Designing a minibinder against a bacterial phosphopantetheine-binding protein

The site on this bacterial phosphopantetheine-binding protein posed a problem of mixed chemistry. Exposed hydrophobic side chains lay among charged and polar groups, so a binder had to cover the greasy surface without stranding its polar neighbours away from water or a partner.

Target sequence: RRALPAPDSDAYVSREYEAPQGEVEQLLAQLWAELLRVDQVGRHDNFFELGGHSLLAVTLIERMRQAGLSADVRVLFSQPTLAALGAAIGSGREVDVPVNRIVP

Starting design, a helical minibinder of 89 residues: GSSSEEEEEREERFELMIEVHEEEEEVLYELLEDRGSSPEKIRRLMFKFDYLHAVLAQEFIDADPDEKDAVLDEFEEETERFFEWVERQ

The two are predicted to dock like this:
């Protein structure tokens, strides 16, 4: 009668975990896991709920820029899930960011 | 190399901003708790505080070397204004 496996871990994970989809989400998941020191990042996970904070967010943005992604910390705060952030970055080809945009 | 000296100073100042942020975040949390703020209000105001400091920290990273002190001054001024605003809430 040694330790039993965790019998309800599968049901719990299936409600909340969904694997990253596509190259951008997989790259982001690797960066998030490294910075947040977690083993697994699902596509619906929220950066700040996993232990992210404001200045760790800036470090993430720098890592994303080094990997060639166009990133701004304001986007992370407005799109804090892995999937939403990935979609905001991956759709950049069609989105024309206004040059000399002034945001009041 | 000699060019790495500026990079070391940038990293050192950024790490100091992280330490200041963490200290001020704790002060804000204790202030809100002492006032009896609800857990939801605390979470909202802490998130707004985090956003403010994240934007300013990114501006510090992006600023030219001779403008970084001005961004640090703005960081302190906006933090003070945030705390004053919180006290009026």
């Amino acid at each position: 009668r040694r330790a039993l496996p965790a019998p309800d871990s599968d049901a719990y994970v299936s409600r909340e975990y969904e694997a990253p989809q596509g190259e951008v989400e997989q790259l982001l998941a690797q960066l998030w896991a490294e910075l947040l020191r977690v083993d697994q990042v699902g596509r619906h996970d929220n950066f700040f709920e996993l232990g992210g904070h404001s200045l760790l967010a800036v470090t993430l943005i720098e890592r994303m820029r080094q990997a060639g992604l166009s990133a701004d910390v304001r986007v992370l705060f407005s799109q804090p899930t892995l999937a939403a952030l990935g979609a905001a970055i991956g759709s950049g080809r069609e989105v024309d960011v206004p040059v000399n945009r002034i945001v009041p | 190399g000699s060019s790495s000296e500026e990079e070391e100073e940038r990293e050192e100042r950024f790490e100091l901003m992280i330490e200041v942020h963490e200290e001020e975040e704790e002060v804000l949390y204790e202030l809100l708790e002492d006032r009896g703020s609800s857990p939801e209000k605390i979470r909202r105001l802490m998130f707004k505080f985090d956003y403010l400091h994240a934007v300013l920290a990114q501006e510090f990273i992006d600023a030219d070397p001779d403008e970084k002190d001005a961004v640090l001054d703005e960081f302190e001024e906006e933090t003070e204004r945030f705390f004053e605003w919180v006290e009026r809430q």

All structures and outcomes here were computed, with no affinity measurement behind them. Each variant was made from the best design so far, called the template, and compared with it. Substitutions always refer to the binder.

The first variant, R10K+D50N, ranked about level with the starting design. In helix 1, Arg10 had formed a salt bridge with target Glu62, which lysine did not maintain. In helix 2, Asp50 had rested against target Ser54 and Phe77, whereas asparagine left Phe77 and hydrogen-bonded to the side chain and backbone of Ser54. The loss and the gain may have cancelled, and neither substitution was kept.

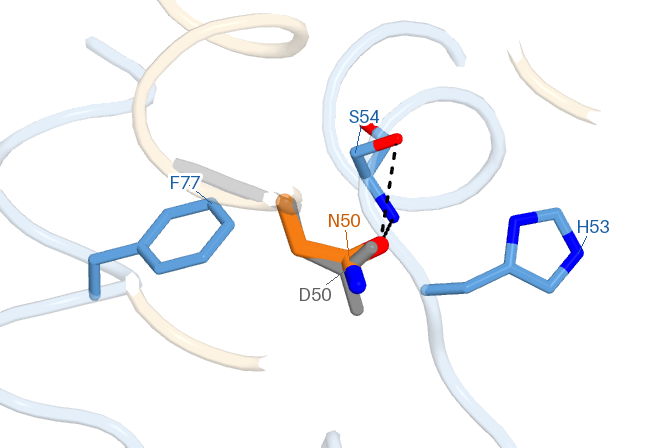
D50N beside target His53, Ser54 and Phe77, with the old side chain gray, the new one orange and target residues blue, as in all the close-ups. Only one of the repeated predictions is pictured each time, with dashes for its possible hydrogen bonds; the description keeps to bonds found in a majority of the models.

With M17L+Y51F, the modelled interaction was essentially unchanged. Met17 in helix 1 had only grazed target Leu55, and leucine found no lasting partner. In helix 2, Phe51 lay against target Arg74 and Phe77 just as tyrosine had, suggesting that the hydroxyl was dispensable. The binder shifted, giving Asp50 new contacts while His21 lost target Leu55. The template stayed the same.

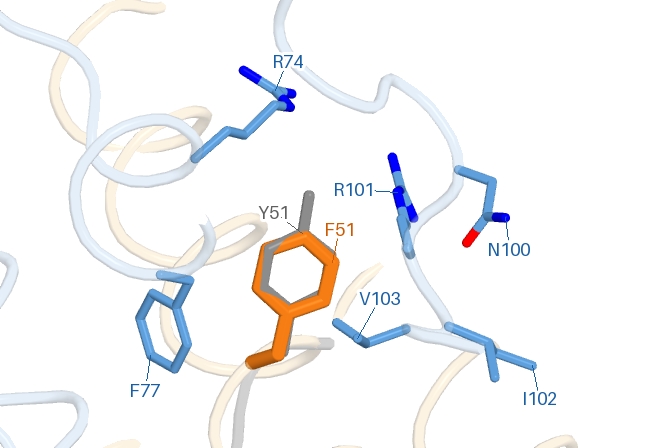
Y51F near target Arg74 and Phe77, with the old binder superimposed on the new pose.

Q58M on its own made no appreciable difference to the ranking. Gln58 in helix 2 had hydrogen-bonded to target Asp72 and the backbone of Val73. Methionine exchanged those bonds for nonpolar contact with target Val58, Ile61 and Val73, while the pose moved and binder Ala54 lost touch with Val73. It looked like an even trade and was not adopted.

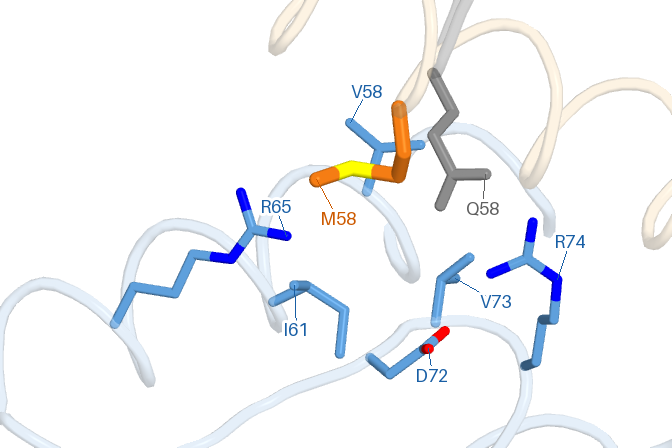
Q58M among target Val58, Ile61, Asp72 and Val73.

F47L weakened the modelled interaction. Phe47 in helix 2 had touched both Phe48 and Phe77 of the target, but the smaller leucine reached only Phe77. Binder Asp50 also lost Phe77, and the salt bridge from binder Glu59 to target Arg74 disappeared. This aromatic patch probably needed a broad ring to span it, and Phe47 stayed.

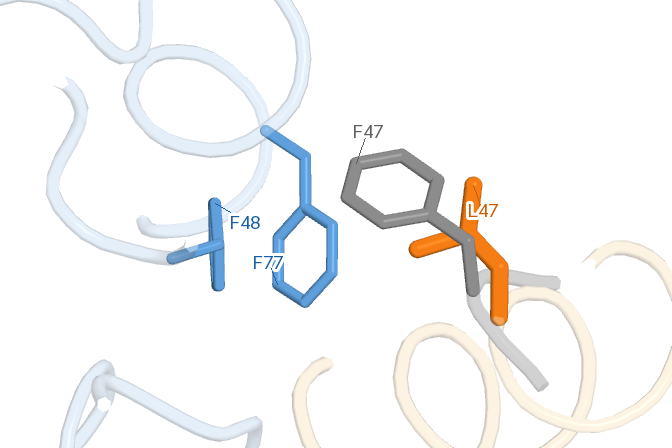
F47L facing target Phe48 and Phe77.

Next came H21M, which ranked better. His21 in helix 1 had hydrogen-bonded to target Ser54 and leaned on Leu55, whereas methionine merely brushed Ser54. Those contacts did not explain the gain, although the accompanying shift in pose may have contributed. This variant became the template.

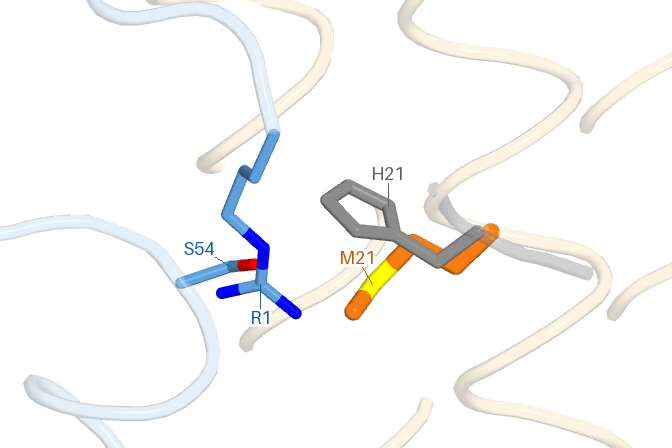
H21M near target Arg1 and Ser54, with the old binder overlaid on the new pose.

The combination E25V+E30F+A54M+V55I ranked worse and was dropped. Positions 25 and 30 in helix 1 had no stable target contact before or after. In helix 2, Met54 kept alanine's contacts with target Ser54, Val73 and Phe77 and added Val58, while Ile55 lay against target Arg74 as valine had. The binder took a different pose, perhaps because the extra bulk prevented its earlier seating, but no single substitution could be blamed.

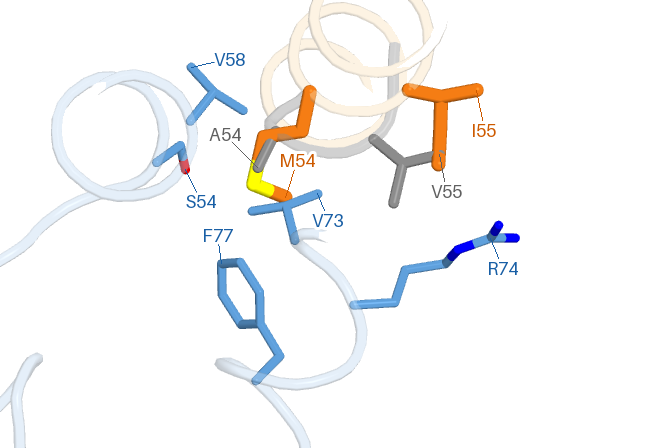
A54M and V55I with target Ser54, Val58, Val73, Arg74 and Phe77.

For Y29Q+R43Y+M46L+Q58F, the modelled interaction became far weaker. No reliable placement emerged, so only the old contacts could be read. In the template, Arg43 and Met46 of helix 2 had rested on target Pro5 and Leu4 respectively, Gln58 had bonded to target Asp72 and Val73, and Tyr29 had lacked a consistent partner. Disturbing several contact points together plausibly unseated the binder, and the set was discarded.

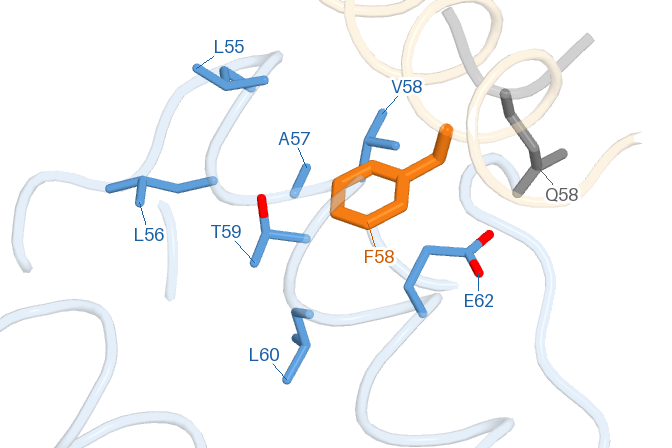
Q58F near target Leu55, Val58 and Glu62, with the variant placed on the earlier design's pose.

E7D+F47Y left the ranking about where it was. Position 7 in helix 1 did not engage the target with either acid. Tyr47 preserved the contacts with target Phe48 and Phe77 and, in a shifted pose, added a hydrogen bond to the Phe77 backbone. Taken with the leucine result, this suggested that the ring was what mattered. The template was retained.

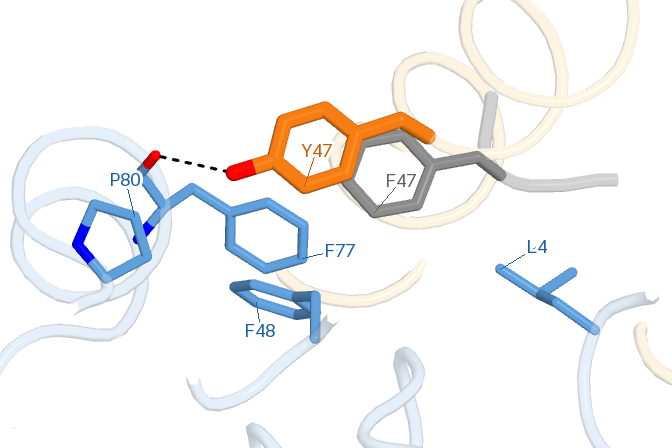
F47Y with target Leu4, Phe48, Phe77 and Pro80.

M21I+Y29F+M46L+Y51D ranked far worse, and the binder could not be positioned with confidence. Met21 had made only glancing contact and Tyr29 nothing steady, but Met46 had covered target Leu4, and Tyr51 had covered target Arg74 and Phe77. A short, charged aspartate is a poor replacement for an aromatic surface, making Y51D a reasonable suspect, though M46L had also featured in the earlier collapse. Nothing was carried forward.

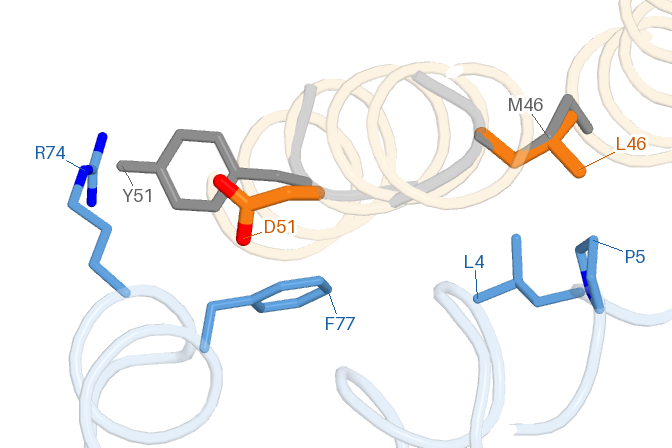
Y51D and M46L near target Leu4, Pro5, Arg74 and Phe77, with the variant superimposed on the earlier design's pose.

F14Y+E22L+R43Q+V55D gave a much weaker modelled interaction, with no trustworthy pose. Phe14 and Glu22 in helix 1 had held no persistent contacts in the template, while Arg43 had lain on target Pro5 and Val55 on target Arg74. An aspartate beside arginine might seem attractive, but valine may have been using the nonpolar part of that side chain. The accompanying substitutions left this uncertain, and the variant was rejected.

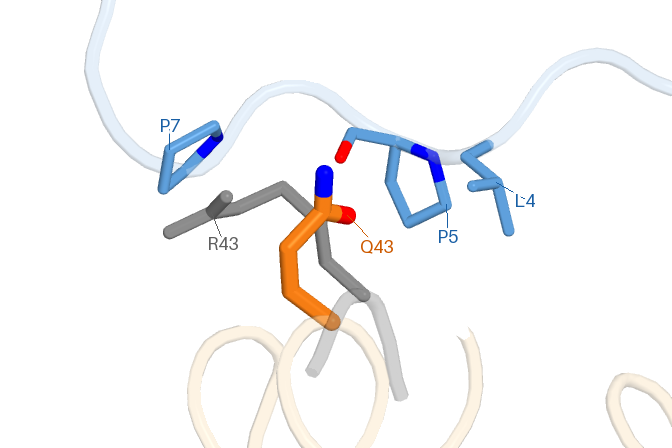
R43Q beside target Leu4, Pro5 and Pro7.

With I18L+Q58M, the modelled interaction grew stronger. Leu18 in helix 1 touched target Leu55 as isoleucine had, and Met58 again traded glutamine's hydrogen bonds for the hydrophobic patch of target Val58, Ile61 and Val73. Elsewhere, binder Glu22 reached target Leu55, binder Asp50 bonded to the target Ser54 backbone, and binder Asp62 no longer sat close to the like charge of target Glu62, although binder Ala54 lost Val73. Since Q58M alone had been neutral on the starting design, the gain could have come from Leu18, from the pairing, or from the presence of Met21. Both substitutions entered the template.

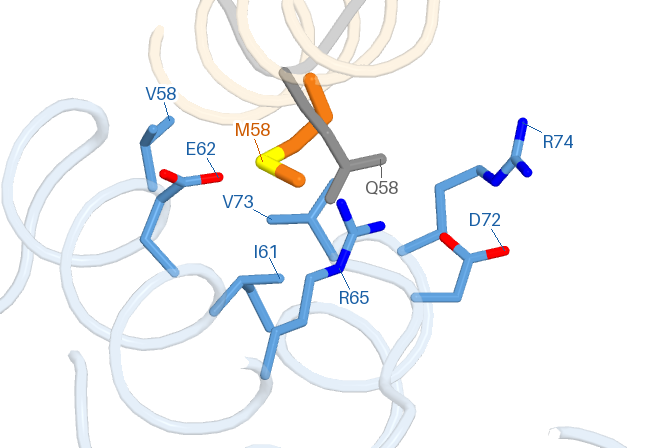
Q58M with target Val58, Ile61, Glu62, Asp72 and Val73.

Y51D+H53L ranked below this new template and was set aside. Asp51 still touched target Phe77 but lost Arg74, forming no salt bridge despite the opposite charges. Position 53 in helix 2 only skimmed target Ser54 either way. Among other rearrangements, binder Asp50 lost its bond to the target backbone and binder Arg10 came near target Arg65. Losing the ring at 51 seemed the likelier cause, although it was not tested alone.

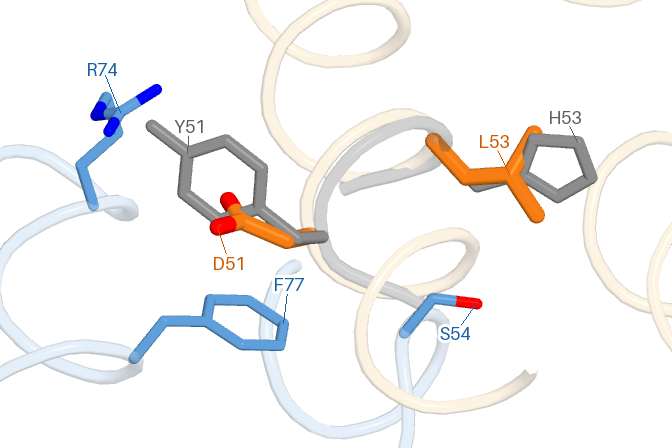
Y51D and H53L alongside target Ser54, Arg74 and Phe77.

E25S+E26D+E30D+R44E ranked better. Of the original residues, only Glu25 had even brushed the target, at His53 and Ser54. Now helix 1 engaged the loop at the start of the target chain: Ser25 lay against target Arg1 and hydrogen-bonded to it, Asp26 bonded to the backbone of target Arg2, and Asp30 formed a salt bridge with that same arginine. Glu44 in helix 2 made no stable contact, and binder Leu18 and Glu22 no longer packed against target Leu55. The shorter polar side chains may have let the basic loop settle closer, though the credit belonged to the group. All four were carried forward.

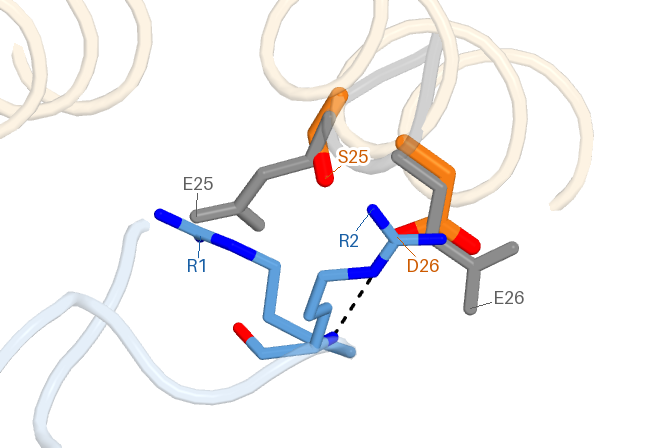
E25S and E26D with target Arg1 and Arg2, the old binder being overlaid on the new pose.

The single substitution M46R made the modelled interaction far weaker. Methionine had nestled against target Leu4, whereas arginine left it and scarcely reached target His53. As the pose shifted, binder Leu18 regained target Leu55, but binder Asp26 lost its bond to target Arg2, and binder Tyr29 lost the contacts it had by then acquired with target Arg2 and Pro5. A positive charge probably suited neither the leucine nor the arginine-bearing loop around it. Met46 remained.

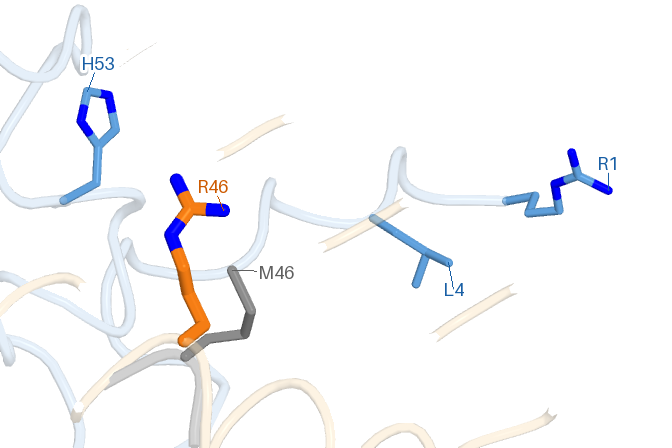
M46R near target Arg1, Leu4 and His53.

S3T+D66E ranked on a par with the template and was not kept. Position 3 in a binder loop and position 66 in helix 3 had no sustained target contact in either form, consistent with the lack of effect.

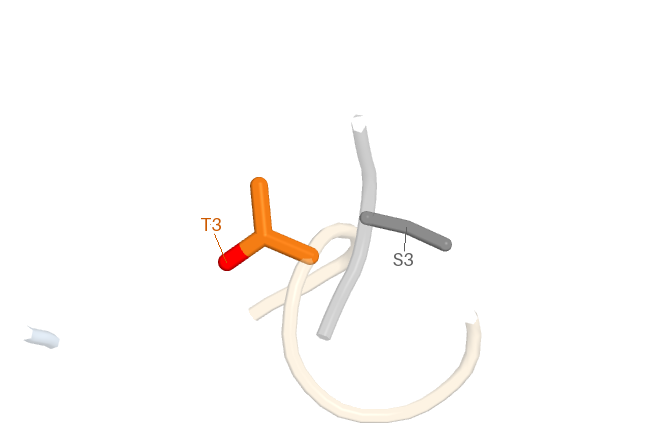
S3T with the old binder superimposed on the new pose and no target residue close enough to draw.

E22D+Y51I+V55W+I61Y ranked much worse and yielded no dependable pose. Binder Glu22 and Ile61 had touched the target only lightly, while Tyr51 and Val55 had both rested on target Arg74, with Tyr51 also on Phe77. Removing that ring while adding large ones further along helix 2 could have spoiled the fit, but the individual effects were unresolved.

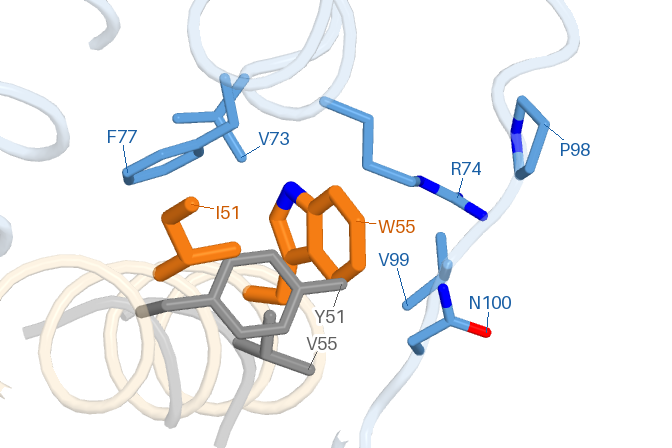
V55W and Y51I near target Val73, Arg74 and Phe77.

The best design overall therefore carried I18L+H21M+E25S+E26D+E30D+R44E+Q58M. It ranked far better than the start, and its interface was predicted with confidence.

Final sequence: GSSSEEEEEREERFELMLEVMEEESDVLYDLLEDRGSSPEKIRELMFKFDYLHAVLAMEFIDADPDEKDAVLDEFEEETERFFEWVERQ

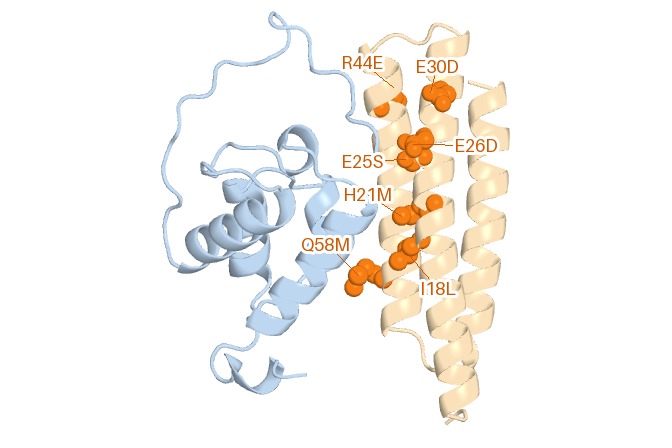
The whole final complex, with the target pale blue, the binder pale orange and side chains that differ from the start as orange spheres.

For this target, the predictions favored a largely nonpolar face on binder helix 2. That meant methionine at 46 against target Leu4, an aromatic ring at 47 across target Phe48 and Phe77, and another at 51 against target Arg74 and Phe77, with phenylalanine or tyrosine tolerated at either ring position. Compact Ala54 and Val55 continued this face, and flexible Met58 reached target Val58, Ile61 and Val73. From helix 1, Met21 was preferred to histidine and ended up against target Ser54.

Around that core, the predictions favored short polar or acidic side chains facing the target's arginines: Ser25 and Asp50 at Arg1, Asp26 and Asp30 at Arg2, and Asp62 at Arg65. Binder Tyr29, Pro39, Ile42 and Arg43 gathered around target Pro5, with Arg43 also bonding to the loop's backbone. The clearest things to avoid were arginine at binder position 46 and leucine at 47. On the less direct evidence of combined substitutions, the predictions also argued against replacing Arg43, losing the ring at 51, enlarging 54, or putting bulk or a negative charge at 55.